The site on this mRNA interferase, from an unclassified Bacteroidota organism, poses a problem of mixed chemistry. Leucine, valine and phenylalanine side chains lie beside charged residues and loops with exposed backbone, so a binder has to cover the nonpolar surface without stranding the polar groups around it.

The target sequence was: MSESAPQPRRGDIWFAQHSPTRGREQRGDRPCLVVSHDLFNTGPADLVVACPMTTTERGVRWHVEITPPEANLDQRGFVMSEAVRSMAKGRFRRRVGAIEAGTMDRVEERLRILLDV

The starting minibinder, of 80 residues, was: NEMEEDIEKIAEIIREVMGGEAARKFREKLRKAKDSQKILLVIVAFALEALKRIKDEKLMEELANALQRVVAELEKEEEE

Computed backbone of the complex, before any changes:
């Protein structure tokens, strides 16, 4: 009877709703990679910090490619590190899978360089 | 206010863990941040680095909790 709310964890890829759609949910859902620490993710604000993903290869240095079968992806995806943002957990629809630790290291390197840390 | 207190708490943890120069950069980048998105990016970037260096679980929780409160406040301000 009770259902669990989404619990995105660091390293997860989830389909999430980034903007409203006209009632057609499939076209509004896009994958994103959760990069925030799980202590943040389990906090009461119901927020995570995530990087949106795209299937479009743009050759941007800050993008990190993830290739199937990693994270249960169906096709190649690109993590857009420069687009990192906070996202409400209520936007999260479905868990896709989890990336490998080495891939997370690459994303974090991009974030540090972009933010001069 | 409460957000300023939490930001100062984060800055003190950064100083303790990463040194005075890092804390000074943190404050400077925050002063230069013009919107909530940039404030978020600065806070998250420094907090991620600090969390890698913290070994004390109570300090990790203190940092994570302060982050949560600041991010939640930023979301409220943006909605307005």
């Amino acid at each position: 009877m009770s259902e669990s709310a989404p619990q995105p964890r660091r390293g997860d890829i989830w389909f999430a709703q980034h903007s409203p759609t006209r009632g057609r949910e499939q076209r509004g859902d896009r994958p994103c990679l959760v990069v925030s620490h799980d202590l943040f993710n389990t906090g009461p604000a119901d927020l995570v910090v995530a990087c949106p993903m795209t299937t479009t290869e743009r050759g941007v240095r800050w993008h990190v490619e993830i290739t199937p079968p990693e994270a249960n992806l169906d096709q190649r995806g690109f993590v857009m590190s420069e687009a990192v943002r906070s996202m409400a957990k209520g936007r999260f629809r479905r868990r896709v899978g989890a990336i490998e630790a080495g891939t997370m290291d690459r994303v974090e390197e991009r974030l540090r360089i972009l933010l001069d840390v | 206010n409460e957000m300023e207190e939490d930001i100062e708490k984060i800055a003190e943890i950064i100083r303790e863990v990463m040194g005075g120069e890092a804390a000074r950069k943190f404050r400077e980048k925050l002063r230069k941040a013009k919107d909530s998105q940039k404030i978020l990016l600065v806070i998250v970037a420094f907090a991620l680095e600090a969390l890698k260096r913290i070994k004390d679980e109570k300090l990790m929780e203190e940092l994570a909790n302060a982050l949560q409160r600041v991010v939640a406040e930023l979301e409220k301000e943006e909605e307005e």

Every structure and binding effect described here was predicted by computation, and none was measured. The binder met the target mainly through its third and fourth helices. Each design made one substitution in the incumbent, the best design up to that point, and was judged against it.

The predicted outcome of E49F for engagement of the target was no change. The binder's E49, on helix 3, had only grazed target R112, whereas the phenylalanine lay against target E108, R112 and V117. A ring laid over mostly charged neighbours may have offered little net gain, and the starting design remained the incumbent.

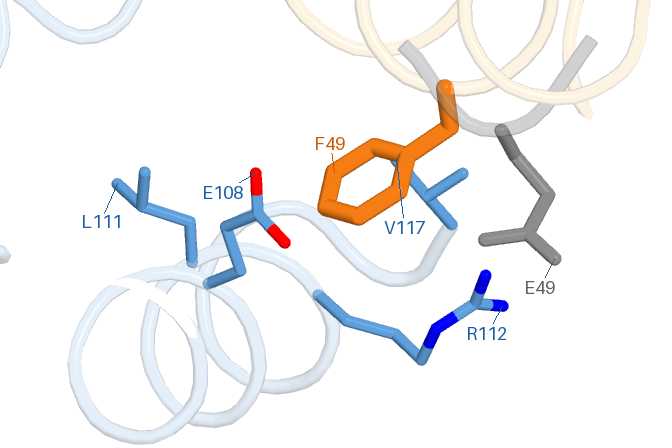
E49F beside target E108, R112 and V117, with the old side chain gray, the new one orange and the target's residues blue. These views use one predicted model apiece and draw its polar contacts as dashes; only those that persist from model to model count as bonds in the text.

What Q68N did to predicted binding was leave it as it was. On binder helix 4, Q68 had rested against target F40, G43 and A45 and hydrogen-bonded to the backbone of F40 and A45. The shorter asparagine gave up the bond to target F40 but kept the rest, which was apparently enough. It was not adopted.

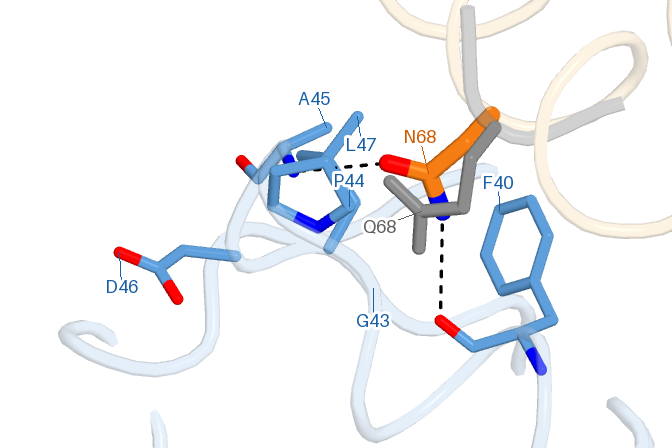
Q68N with target F40, G43 and A45.

With L48D in place, the binder matched the incumbent in predicted binding. Its L48, on helix 3, had just brushed target R10 and V35. The aspartate formed a salt bridge with R10 but also sat near the like charge of target E108, and binder F46 and V71 lost contact with target V117 and L47, respectively. Gains and losses may have cancelled, and leucine stayed.

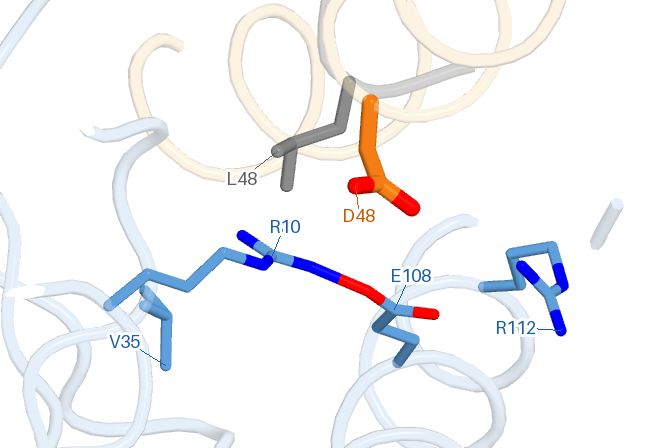
L48D with target R10, V35 and E108.

With L41V, modelled binding held steady. The smaller valine, on binder helix 3, reached target V84 and L115 just as the leucine had, which suggested that this nonpolar contact did not need the longer side chain. The incumbent stood.

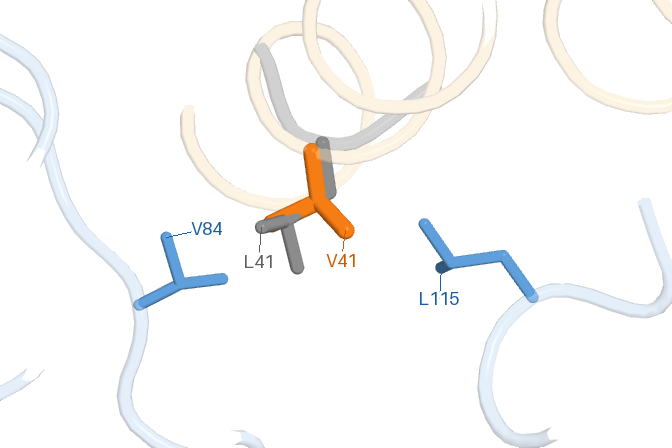
L41V with target V84 and L115.

All told, the Q37R variant was predicted to bind the target no differently. Binder Q37, on helix 3, had made a hydrogen bond to the backbone of target V84. Arginine lost it and merely skimmed target E82, A83 and V84, forming no salt bridge with the glutamate, while binder V71 left target L47. That hydrogen bond therefore seemed dispensable, though glutamine was retained.

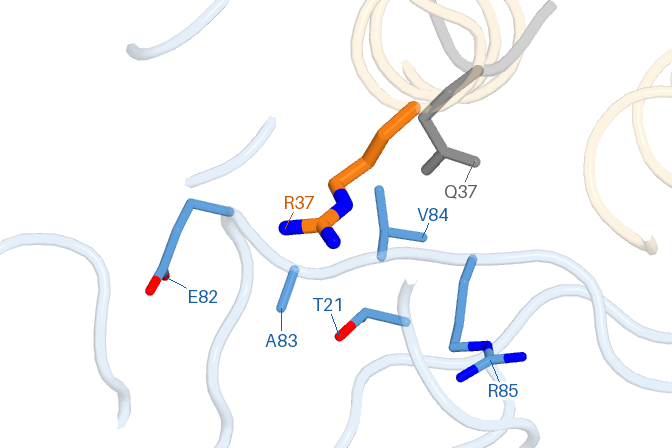
Q37R with target E82, A83 and V84.

The computed outcome of Q68I was a loss. Isoleucine still touched target F40 and A45, but it missed G43, and its hydrocarbon side chain could not hydrogen-bond to the backbone. Binder L41 also parted from target L115, and binder V71 from target L47. Set beside the tolerated asparagine, this suggested that the amide mattered, and the substitution was dropped.

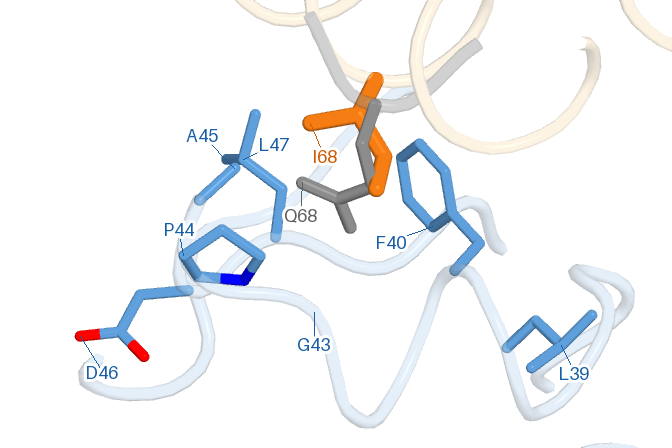
Q68I with target F40, G43 and A45.

What L48K did to predicted binding was weaken it. Where the binder's leucine had made only glancing contact, lysine lay against target V35 and L111 and hydrogen-bonded to the V35 backbone. It also brought a positive charge close to target R10. That repulsion, perhaps with the cost of partly burying a charge, plausibly outweighed the new contacts; aspartate, which paired with R10, had done no harm. Lysine was discarded.

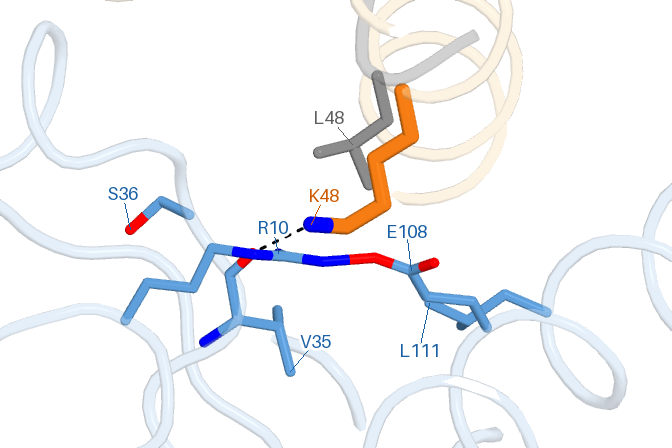
L48K with target R10, V35 and L111.

With L41S in place, the binder was expected to perform about as well as the incumbent. Serine kept the leucine's contact with target L115 and lost that with V84, while binder K25 gained a salt bridge to target D116. Like valine, it implied that position 41 asked for little bulk, although the new bridge could have masked a cost. It was not kept.

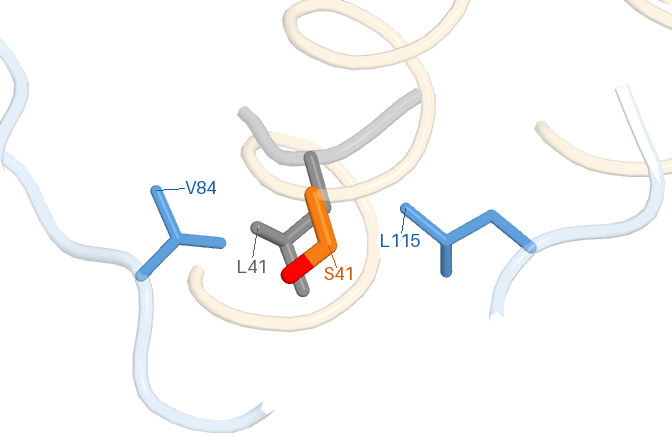
L41S with target V84 and L115.

With K52R, predicted binding was unchanged. Arginine, on binder helix 3, reproduced both the lysine's salt bridge with target E108 and its closeness to the positive R112. Elsewhere, binder K25 paired with target D116 and binder V71 lost target L47. The two basic side chains appeared interchangeable, and lysine remained.

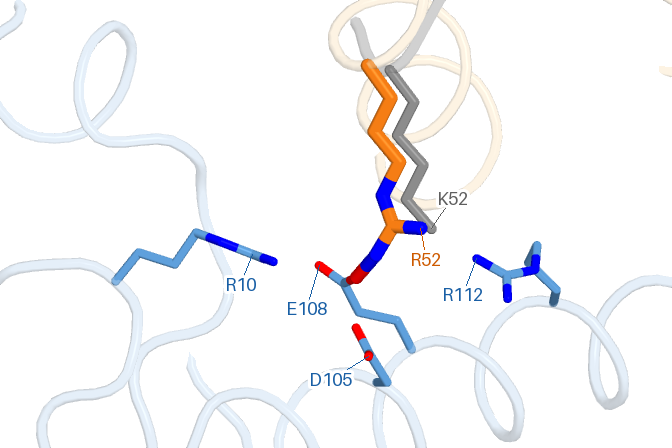
K52R with target E108 and R112.

Overall, the A45L variant bound no differently in the prediction. The binder's A45, on helix 3, had touched target L115, and leucine extended the contact to L111. Binder L48 also met target H37, but binder K52 came near the like charge of target R10, which may have offset the extra packing. The starting design was still the incumbent.

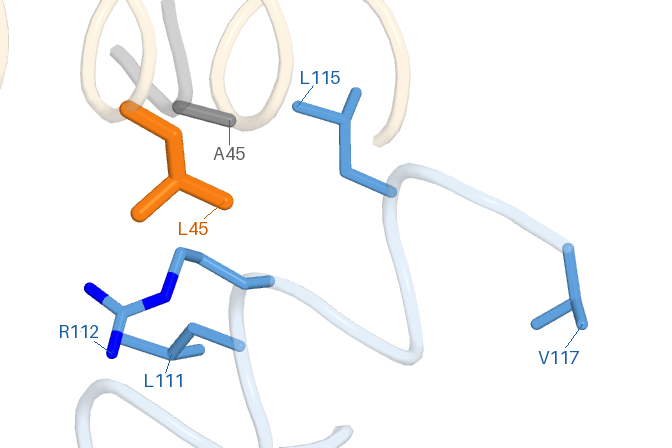
A45L with target L111 and L115.

The predicted outcome of L40F was an improvement. The binder's L40, on helix 3, had lain against the target's strand residues R85 and S86; phenylalanine kept these and reached V49 as well. The broad ring probably covered that surface more fully. Binder K25 gained its bridge to target D116, while binder L41 lost target V84 and binder V71 lost target L47. This design became the incumbent.

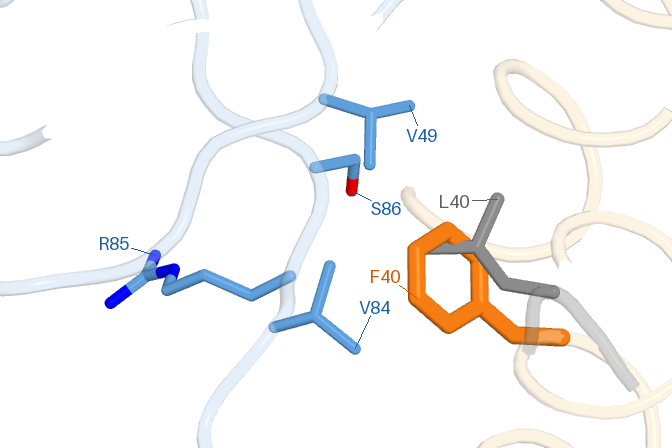
L40F with target V49, R85 and S86.

What L67F did to modelled binding was strengthen it. On binder helix 4, leucine and phenylalanine both leaned on the target's F40, and binder L48 shifted from target S36 to V35. With no new partner at position 67, the contacts alone did not explain the gain, though a better fit between aromatic rings was a reasonable inference. L67F joined L40F in the incumbent.

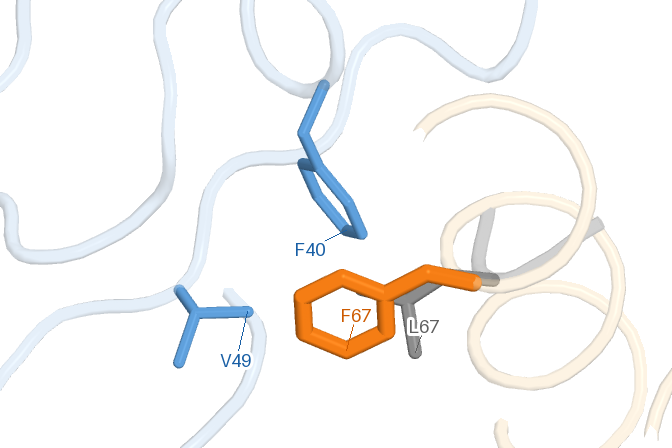
L67F with target F40 and V49.

With Q68S in place, the binder fell far below the incumbent in predicted binding. Serine touched only target F40, losing G43, A45 and the glutamine's backbone hydrogen bonds. Binder V71 regained target L47, and binder K52 no longer nestled against target E108. Serine was polar but presumably too short to reach the backbone, and it was rejected.

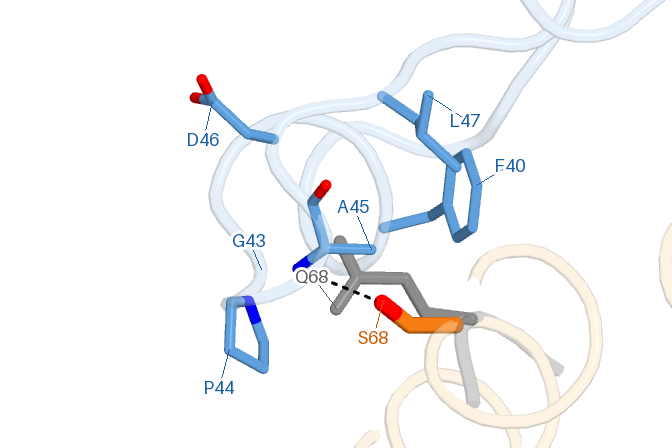
Q68S with target F40, G43 and A45.

With Q68T, computed binding weakened sharply. Threonine touched target F40 and A45 but, unlike glutamine, neither met G43 nor bonded to the backbone. Binder F67 gained target V49, while binder K52 lost its packing against target E108 and binder V71 left target F40. Among the replacements at position 68, only asparagine had kept a backbone bond and the G43 contact, and only it had been tolerated. Glutamine stayed.

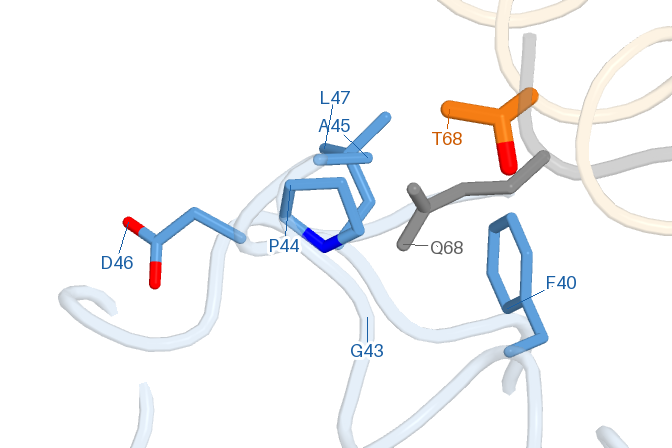
Q68T with target F40, G43 and A45.

All told, the A45V variant was predicted to bind the target more strongly. Valine widened the alanine's contact from target L115 to L111 and R112. Binder Q37 regained its bond to the target V84 backbone, binder F40 reached V84 too, and binder L41 met target L114, although binder K25 and K29 gave up contacts with target D116. A compact branched side chain may have seated the helix better than leucine, but leucine had been tried before either phenylalanine was present, so the comparison was imperfect. A45V entered the incumbent.

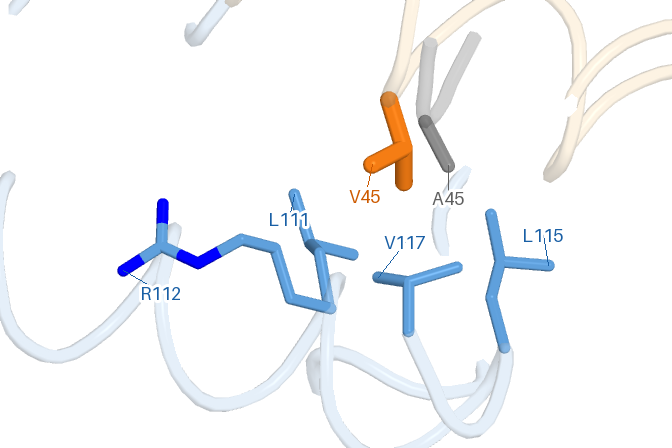
A45V with target L111, R112 and L115.

The expected outcome of A64W was a large loss. The binder's A64, on helix 4, had sat against target L39; tryptophan lost that contact and met target F40 instead. Binder Q68 came away from target G43, and binder V71 from target F40. The bulky indole probably did not fit where a methyl group had, and so disturbed its neighbours along the helix. Alanine was retained.

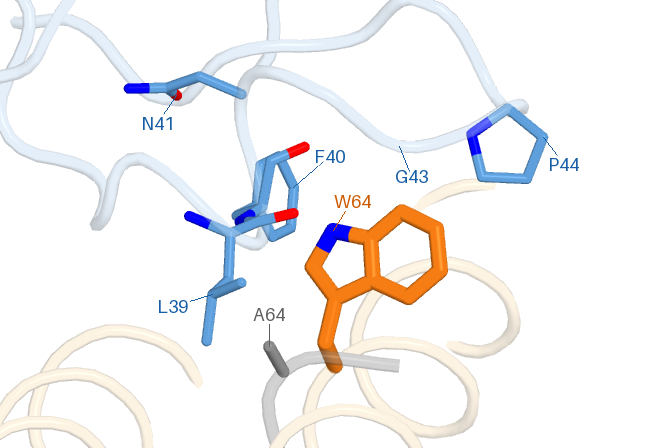
A64W with target L39, F40 and G43.

E61L left predicted binding where it was. Glutamate and leucine, on binder helix 4, each made only marginal contact with target L39, so the position seemed too peripheral for added hydrophobicity to help. The incumbent was unchanged.

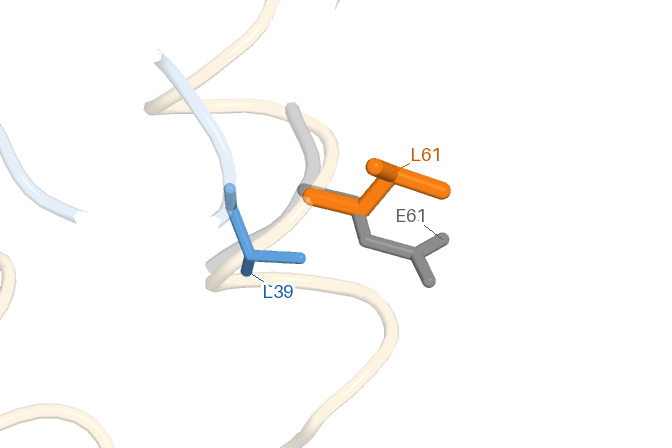
E61L with target L39.

The best design overall carried L40F, L67F and A45V. It was predicted to bind far better than the starting design, and its interface was modelled with confidence.

Its sequence was: NEMEEDIEKIAEIIREVMGGEAARKFREKLRKAKDSQKIFLVIVVFALEALKRIKDEKLMEELANAFQRVVAELEKEEEE

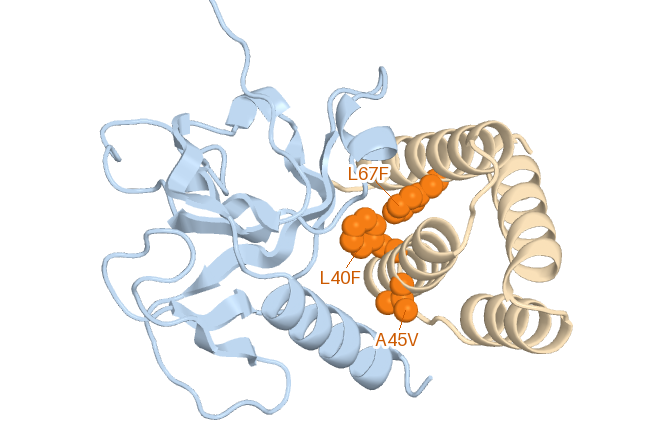
The final complex, with the target pale blue, the binder pale orange and the side chains that differ from the start as orange spheres.

The predictions favored nonpolar side chains of well-matched size at three binder positions: phenylalanine at 40, over target V49, V84, R85 and S86; valine at 45, against target L111, R112 and L115; and phenylalanine at 67, against target F40. They also favored an amide at binder position 68, glutamine or asparagine, able to hydrogen-bond to the target's backbone around G43 and A45. Binder positions 37, 41, 49 and 61 tolerated the substitutions tried, and either lysine or arginine served at 52, opposite target E108.

What the predictions disfavored was a short hydroxyl or purely nonpolar side chain at binder position 68, tryptophan in place of the small alanine at 64, and lysine at 48, next to target R10. Additional contacts did not reliably raise predicted binding, and those that did were nonpolar ones made with the amide at 68 still in place.